# Designing an antibody Fv against a Shinella kummerowiae DUF4180 protein

The starting design is an antibody Fv that sits across the helices and adjoining loops of a DUF4180 domain-containing protein from Shinella kummerowiae. All structures and binding outcomes here are computational predictions, and none comes from an assay.

Target: MDWIDMGGTKVLLLPVKGPQITTEADGNDVIGEAFSVEAELIAIPVERLGSSFLRLETRLAGTIFQKFVNYHLRCAIIGDIAPLLEGSKALRDFVRETNKGRSIWFVDDLDGLRAKLAREKA

Starting design: VH: EVQLQQSGPELVKPGASVKISCKASGYTSTYYFINWMKQSPEKSLEWIGEIEVDTGETTDNQKFKAKATLTVDKSSSTAYMQLKSLTSEDSAVYYCARTPRVYWGQGTSVTVSS VL: DIVLTQSPASLAVSLGQRATISCRASESVSGDDDHIYQWYQQKPGQPPKVLIYAVSFLASGVPARFSGSGSGTDFSLNIHPVEEDDIAMYFCQQISEKLTTFGGGTKLEIK

The predicted pose of the binder on its target:
Amino acid sequence: MDWIDMGGTKVLLLPVKGPQITTEADGNDVIGEAFSVEAELIAIPVERLGSSFLRLETRLAGTIFQKFVNYHLRCAIIGDIAPLLEGSKALRDFVRETNKGRSIWFVDDLDGLRAKLAREKA
Amino acid sequence: EVQLQQSGPELVKPGASVKISCKASGYTSTYYFINWMKQSPEKSLEWIGEIEVDTGETTDNQKFKAKATLTVDKSSSTAYMQLKSLTSEDSAVYYCARTPRVYWGQGTSVTVSS
Amino acid sequence: DIVLTQSPASLAVSLGQRATISCRASESVSGDDDHIYQWYQQKPGQPPKVLIYAVSFLASGVPARFSGSGSGTDFSLNIHPVEEDDIAMYFCQQISEKLTTFGGGTKLEIK
């Protein structure tokens, strides 16, 4: 079980290499892993996302993120999604609004996640 | 390690108010929620609402919105539920519970008698 | 509001056999499988204890003889083999964005 402490926040860091999240059942498996290590936040590298995940018409991201929210599990998507953002105004709007909250974040790297968490605790 | 300690039993008259406390200890994180549940004598469970300890923000079951008020004092890690305008239908055991990691307090018996 | 109907209300099972408890939701929320179903055990004089998160994931310290399954509006808790320590009330729980509800409970006894 790969978790790290980020300034008092227990973070489940999914490995960059591993099964892609392509179904709702894959999201349930991530939730189960988070509970097994008692994580507060799940860090998911963009490499773990299947090609359909951030296509909003599939509703996959929305469904999985809502499950995280319902369980009060926080989530950060780690990595560069600029190419996807350039191709979708709906995705740009979604990421911008979601980043205003504290439940689901899109950040470039782990240092960015650490910085957001540190700013929140100040 | 993780503990939720609730205040003791309450015996009160109709029309009165009661404030139940739920003190959390053994936590390393400040990101959690305290949920409140009512368990009637016939064992049915009802969710009253929850409060985020860090912000004081609540999500309330509309059925209980006029009956219960949830608050938190994060400096003492203590959540409170105030029940007002008590009637015999409010006689129950009330639980607090932490989420997302689920731990329940021991329960607080409230008896409303005329 | 989502109503959870548990069945049976009471169940008597011989030691070593299988107990199955059903939980049915009155409706599925449109366009989502984001409802979360959990199972709890409550022994006499004790608060409830979570057995299963997210339909099928055992909570820490729960024996493997407990299992959960289901989808849509139909969910079940299985106990196999049933042991004397399993005498308790069992509740299903639904969690959604705005509301959490519980089933009416199932009393498990050993016959």
């Amino acid at each position: 079980m790969d978790w790290i402490d980020m300034g008092g926040t227990k973070v489940l860091l999914l490995p960059v290499k591993g099964p892609q999240i392509t179904t709702e059942a894959d999201g349930n498996d991530v939730i189960g892993e988070a509970f097994s290590v008692e994580a507060e936040l799940i860090a998911i590298p963009v490499e773990r996302l299947g090609s359909s995940f951030l296509r909003l018409e599939t509703r996959l991201a929305g469904t999985i993120f809502q499950k995280f929210v319902n369980y009060h599990l926080r989530c950060a998507i780690i990595g560069d999604i600029a190419p996807l953002l350039e191709g979708s105004k709906a995705l740009r709007d979604f990421v911008r609004e979601t980043n205003k909250g504290r439940s689901i974040w899109f950040v470039d790297d782990l240092d960015g996640l650490r910085a957001k968490l540190a700013r929140e605790k100040a | 390690e993780v503990q939720l300690q609730q205040s003791g039993p309450e015996l009160v008259k109709p029309g009165a108010s009661v404030k139940i406390s739920c003190k959390a200890s053994g936590y390393t994180s400040t990101y959690y929620f305290i949920n409140w549940m009512k368990q009637s004598p016939e064992k049915s469970l009802e969710w009253i609402g929850e409060i985020e300890v860090d912000t004081g923000e609540t999500t309330d079951n509309q059925k209980f919105k006029a009956k219960a008020t949830l608050t938190v004092d994060k400096s003492s890690s203590t959540a409170y539920m105030q029940l007002k305008s008590l009637t015999s239908e409010d006689s129950a055991v009330y639980y607090c519970a932490r989420t997302p990691r689920v731990y329940w307090g021991q329960g607080t018996s409230v008896t409303v008698s005329s | 509001d989502i109503v959870l109907t548990q069945s049976p209300a009471s169940l008597a099972v011989s030691l070593g056999q299988r107990a199955t408890i059903s939980c049915r939701a009155s409706e599925s929320v449109s366009g989502d499988d984001d409802h979360i179903y959990q199972w709890y055990q409550q022994k006499p004089g004790q608060p409830p204890k979570v057995l299963i998160y997210a339909v099928s994931f055992l909570a820490s310290g729960v024996p493997a003889r407990f299992s959960g399954s289901g989808s849509g509006t139909d969910f079940s808790l299985n106990i196999h083999p049933v042991e004397e320590d399993d005498i308790a009330m069992y509740f299903c729980q639904q969690i959604s964005e705005k509301l959490t509800t519980f089933g009416g409970g199932t009393k498990l006894e050993i016959k």

Numbering runs sequentially along each chain, with no antibody scheme applied. VL mainly covers the helices, meeting target Lys67, Asn70 and Tyr71 on one and the stretch from Asn28 to Phe35 on another. VH surrounds target His72, in a loop, and reaches the charged Glu38, Glu40, Arg74 and Arg102. Each step alters the template, meaning the best design so far.

## 1. VL Asp33 to Phe, VL Tyr37 to Ala

The predicted effect of these CDR-L1 changes on affinity is detrimental. Asp33 lies near the like-charged target Glu24 and makes a backbone hydrogen bond to target Lys67. Phe packs against target Thr63 and Gln66 but loses that bond, and VL Asp34 now lies near Glu24, so the repulsion may simply move. Position 37 only grazes target Tyr71 either way. Both changes are dropped.

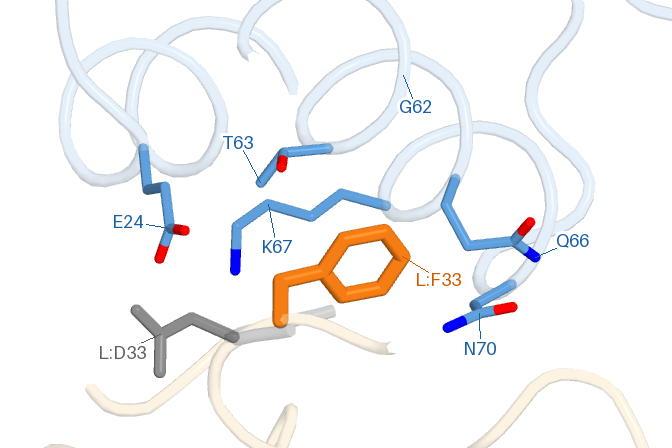
VL Asp33 to Phe near target Glu24, Thr63, Gln66 and Lys67, with the old side chain gray, the new one orange and target residues blue. The close-ups each come from a single predicted structure, whose polar contacts are dashed; the discussion ignores those that don't recur across predictions.

## 2. VL Glu97 to Ser

This CDR-L3 change is predicted to be unfavorable for binding. Both residues make the same backbone hydrogen bond to target Asn70, so the contacts do not explain the result. Glu97 stays.

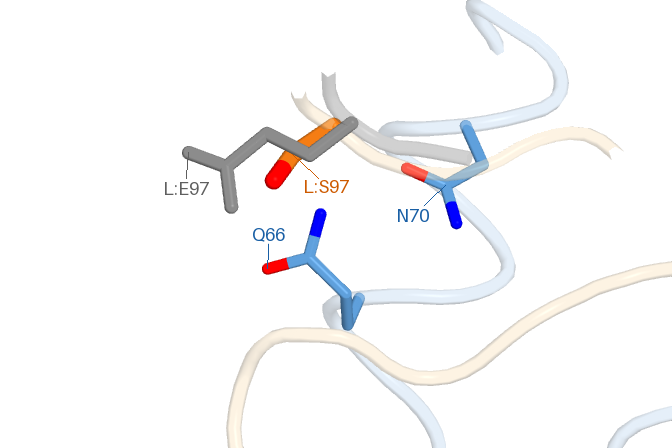
VL Glu97 to Ser beside target Gln66 and Asn70.

## 3. VH Pro100 to Thr

The binder with this change should bind far less avidly than the template. Pro100, in CDR-H3, rests against target His72, whereas the Thr variant has no reliably modelled pose. Proline restricts the backbone, so it may hold this short loop in shape as well as supplying a contact. It is retained.

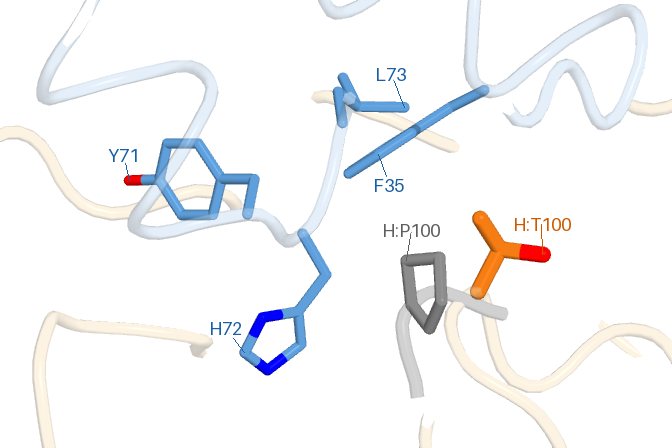
VH Pro100 to Thr among target Phe35, Tyr71, His72 and Leu73.

## 4. VH Tyr31 to Leu, VL Asp33 to Ser, VL Asp34 to Glu

The expected outcome for binding is a decline. In CDR-H1, Tyr31 lies against target Glu40 and Arg74, which Leu only brushes. Ser33 replaces the charge clash with a hydrogen bond to target Glu24, and Glu34 keeps the contacts of Asp with target Gln66 and Asn70. VL Phe57 also loses target Asn28 and Asp29. The lost packing may outweigh the new bond, and the template stands.

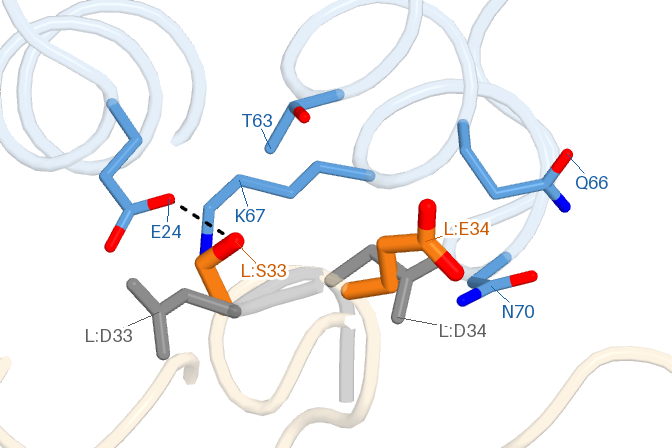
VL Asp34 to Glu and Asp33 to Ser near target Glu24, Gln66, Lys67 and Asn70.

## 5. VH Pro100 to Trp

On this target, the change is a probable large impairment. The contact of Pro with target His72 gives way to an uncertain pose. Since the small Thr and the bulky Trp both fare badly, size alone is an unlikely explanation, and proline's ring geometry is a more plausible one. Trp is discarded.

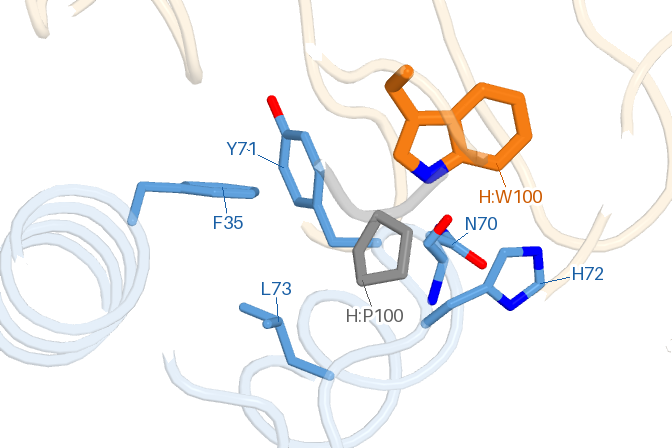
VH Pro100 to Trp, laid onto the template's pose, with target Phe35, Tyr71, His72 and Leu73.

## 6. VH Pro100 to Asp, VL Gly31 to Tyr, VL Ser96 to Ile

The computed effect on affinity is strongly detrimental. In the template, Gly31 of CDR-L1 has no consistent target contact and Ser96 of CDR-L3 just reaches target Asn70. The variant cannot be placed with confidence. Losing Pro100 could account for this, leaving the VL changes unjudged. None is kept.

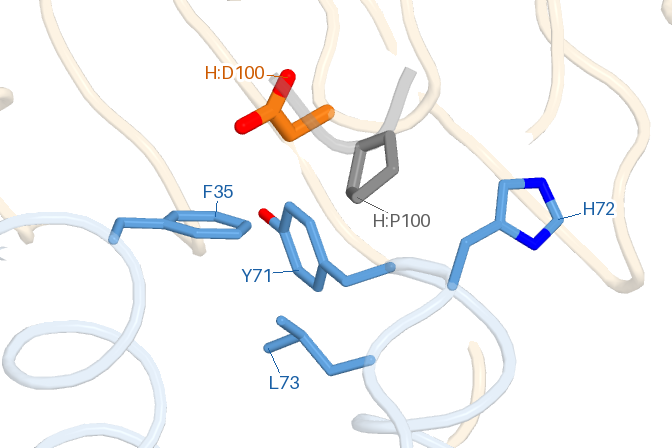
VH Pro100 to Asp near target Phe35, Tyr71, His72 and Leu73.

## 7. VL Asp33 to Gly, VL Asp34 to Gly, VL Ile36 to Val

This CDR-L1 set is predicted to be favorable for binding. Gly33 removes the charge near target Glu24, though it also loses the backbone bond to target Lys67. Gly34 gives up packing on target Gln66 but keeps the backbone bond to target Asn70. Val36 still meets Lys67 and target Tyr71, without reaching Asn70.

Elsewhere, VL Ile95 gains Tyr71, while VH Ser29, VH Asp54 and VL Phe57 lose target Glu40, Arg102 and Asn28, respectively. A less acidic, more flexible loop may fit this helix better, but no single change can be credited. All three enter the template.

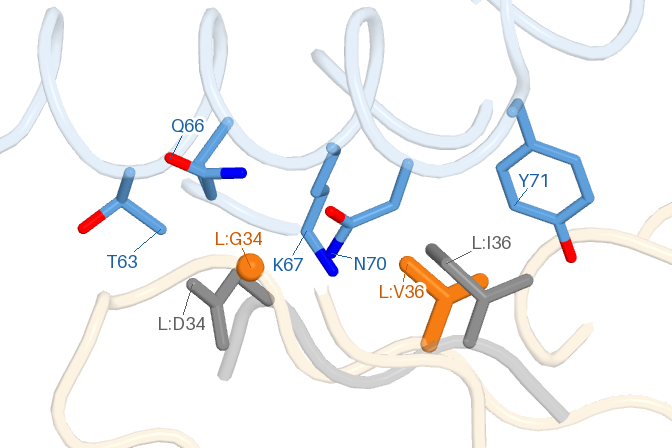
VL Asp34 to Gly and Ile36 to Val against target Gln66, Lys67, Asn70 and Tyr71.

## 8. VL Gly33 to Ala

The Ala variant should bind about as avidly as the template. Gly skims target Thr63 and Gln66, and the added methyl group packs on Thr63 without evident benefit. Gly33 stays.

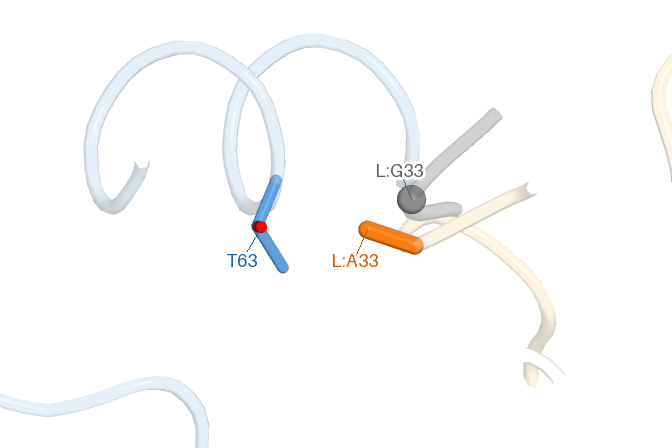
VL Gly33 to Ala beside target Thr63.

## 9. VH Tyr31 to Lys, VH Glu50 to Ser

The modelled outcome is a decline in binding. Tyr31 in the current template packs on target Glu40, His72 and Arg74 and hydrogen-bonds to the His72 backbone. Lys instead brings a positive charge close to target Arg74 and Arg102. In CDR-H2, shortening Glu50 to Ser removes its hydrogen bond and packing with His72. Either change could be costly, and both are dropped.

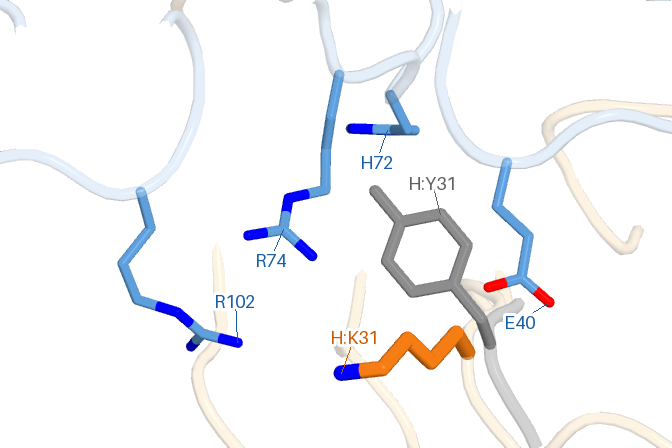
VH Tyr31 to Lys among target Glu40, His72, Arg74 and Arg102.

## 10. VL Gly33 to Leu

For predicted binding, this is a probable wash. Leu packs on target Thr63, which Gly hardly reaches, and VL Glu97 picks up target Gln66. As with Ala, extra nonpolar contact here seems to count for little. The template keeps Gly.

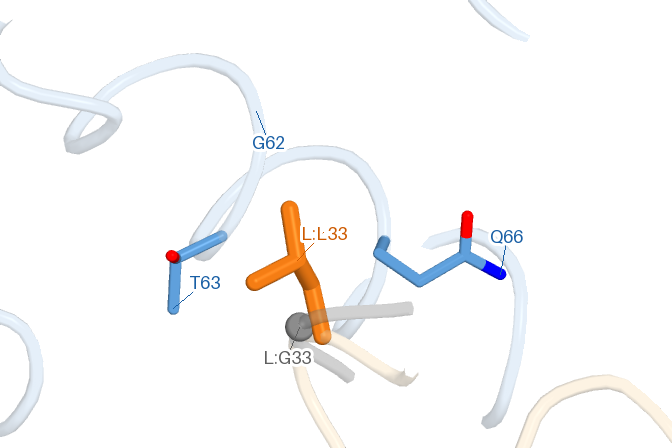
VL Gly33 to Leu near target Gly62, Thr63 and Gln66.

## 11. VH Thr99 to Phe, VL Gln38 to Lys

The expected effect on affinity is detrimental. In CDR-H3, Phe99 packs against target His72, which Thr only grazes. In CDR-L1, Lys38 still lies against target Tyr71 but lacks the hydrogen bond made by Gln. VH Tyr31 loses His72 and VL Ile95 loses Tyr71, although VL Tyr53 gains Tyr71 and VH Asp54 regains its salt bridge to target Arg102. A bulky ring or a misplaced charge may disturb this central patch. Neither change is kept.

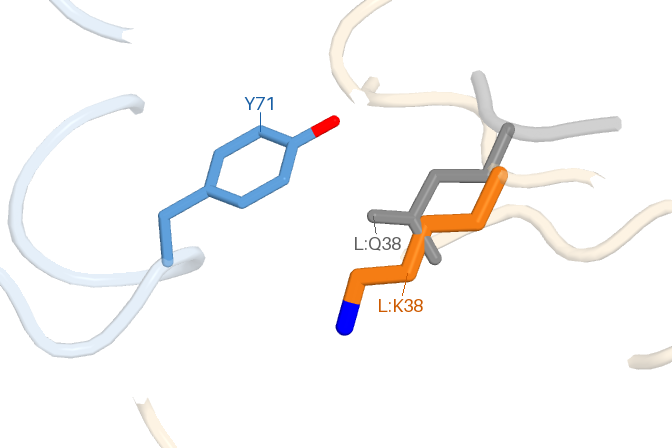
VL Gln38 to Lys beside target Tyr71.

## 12. VL Asp32 to Ser, VL Phe57 to Ile

This pair is computed to be favorable for binding. Position 32, in CDR-L1, has no stable target contact before or after, but Ser removes another negative charge from the loop. In CDR-L2, Ile57 packs on target Asn28 where Phe met target Gly32. VH Tyr103 gains a hydrogen bond to target Glu38 and VL Glu97 reaches target Val69, while VH Pro100 loses a contact with target Phe35. The Fv may be settling into a better fit, through either change or both. The pair joins the template.

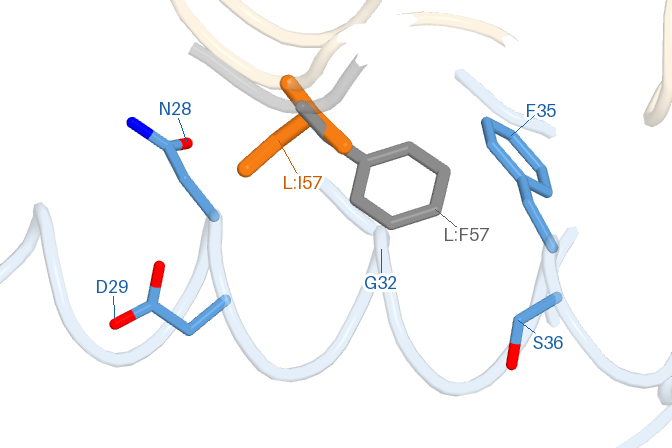
VL Phe57 to Ile along target Asn28, Asp29, Gly32, Phe35 and Ser36.

## 13. VH Tyr103 to Arg, VL Ala54 to Asn

This variant should bind less avidly than the template. Arg103, in CDR-H3, turns the hydrogen bond with target Glu38 into a salt bridge. Asn54, in CDR-L2, hydrogen-bonds to target Asn28 where Ala packed, and adds packing on target Tyr71. However, VH Tyr31 and VH Arg101 lose their bonds to the backbones of target His72 and Phe35, and VL Ile57 shifts from Asn28 to target Gly32. The new polar contacts may come at the expense of the overall fit. Both changes are dropped.

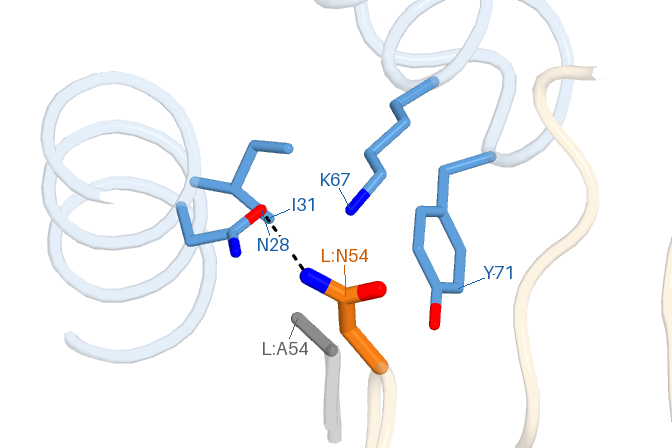
VL Ala54 to Asn among target Asn28, Ile31, Lys67 and Tyr71.

## 14. VH Phe33 to Ser, VL Gln38 to Tyr, VL Tyr53 to Leu

The predicted outcome for binding is a steep decline. In CDR-H1, Ser33 scarcely reaches target His72, against which Phe packed. Tyr38 keeps packing on target Tyr71 but loses the hydrogen bond. Framework Leu53 retains target Phe35 and adds Tyr71. VH Glu50 and VH Tyr31 also lose their bonds to His72, though VH Glu52 forms one. Disruption around both His72 and Tyr71 is a plausible cause, and the template is unchanged.

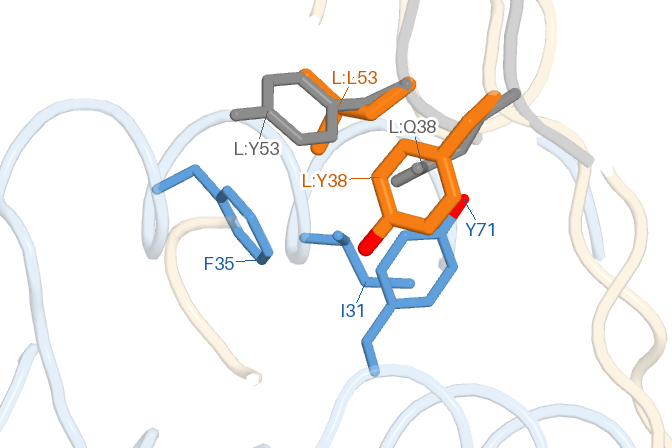
VL Tyr53 to Leu and Gln38 to Tyr beside target Ile31, Phe35 and Tyr71.

## 15. VH Thr99 to Met

On the target, this change is a probable improvement. Thr only grazes target His72, while Met packs against both His72 and target Tyr71. VL Ala54 also gains target Ile31. The flexible, nonpolar side chain likely fills space that Thr leaves open. Phe packed only on His72, but its accompanying change prevents a direct comparison. Met99 is kept.

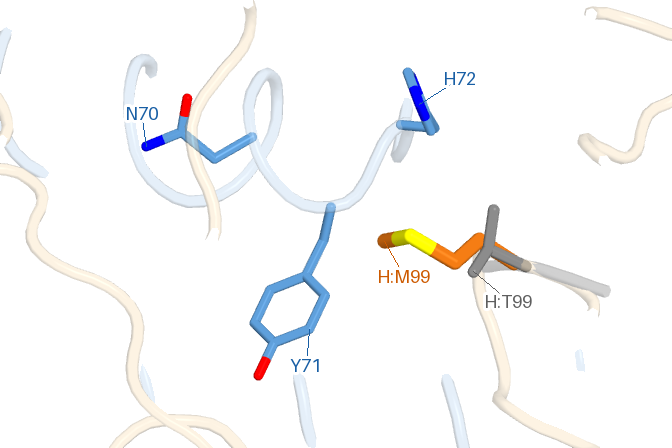
VH Thr99 to Met beside target Asn70, Tyr71 and His72.

## The final design

The best design carries VH Met99 and VL Ser32, Gly33, Gly34, Val36 and Ile57. It is predicted to bind far better than the starting design, with a confidently modelled interface.

Final design: VH: EVQLQQSGPELVKPGASVKISCKASGYTSTYYFINWMKQSPEKSLEWIGEIEVDTGETTDNQKFKAKATLTVDKSSSTAYMQLKSLTSEDSAVYYCARMPRVYWGQGTSVTVSS VL: DIVLTQSPASLAVSLGQRATISCRASESVSGSGGHVYQWYQQKPGQPPKVLIYAVSILASGVPARFSGSGSGTDFSLNIHPVEEDDIAMYFCQQISEKLTTFGGGTKLEIK

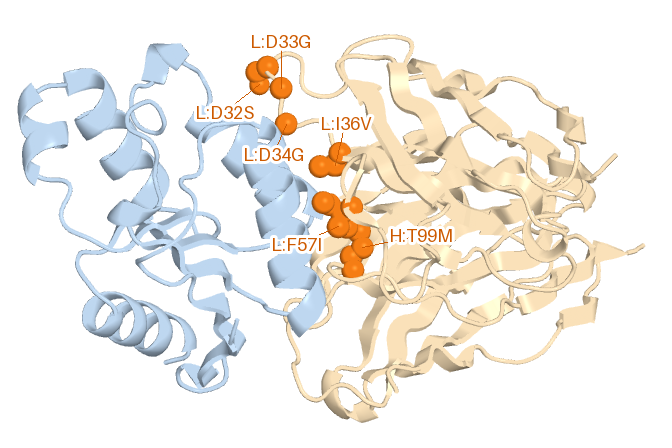
The final complex, with the target pale blue, the binder pale orange and side chains that differ from the start as orange spheres.

## What the target wants

The predictions favor a close fit around target Tyr71 and His72. On VH, that means proline at 100, flexible nonpolar Met at 99, aromatic rings at 31 and 33, and Glu50 as a hydrogen-bond partner for His72. On VL, Gln38 hydrogen-bonds to Tyr71, with Val36 and Ile95 packing against it. The evidence is most direct for VH 99 and 100, which were changed alone.

Around this core, the favored design has a less acidic CDR-L1 that bonds through its backbone to target Lys67 and Asn70, with Gly, Ala or Leu about equivalent at VL 33. VL Ala54 and Ile57 meet target Asn28, VL Tyr53 covers target Phe35, and VH Arg98, Arg101 and Tyr103 engage target Glu38.

The predictions argue against replacing VH Pro100 or shortening VL Glu97 to Ser. Less directly, they disfavor a positive charge at VH 31 and giving up the hydrogen bonds to Tyr71 and His72. A salt bridge to target Arg102 appears dispensable, since the final design does without one.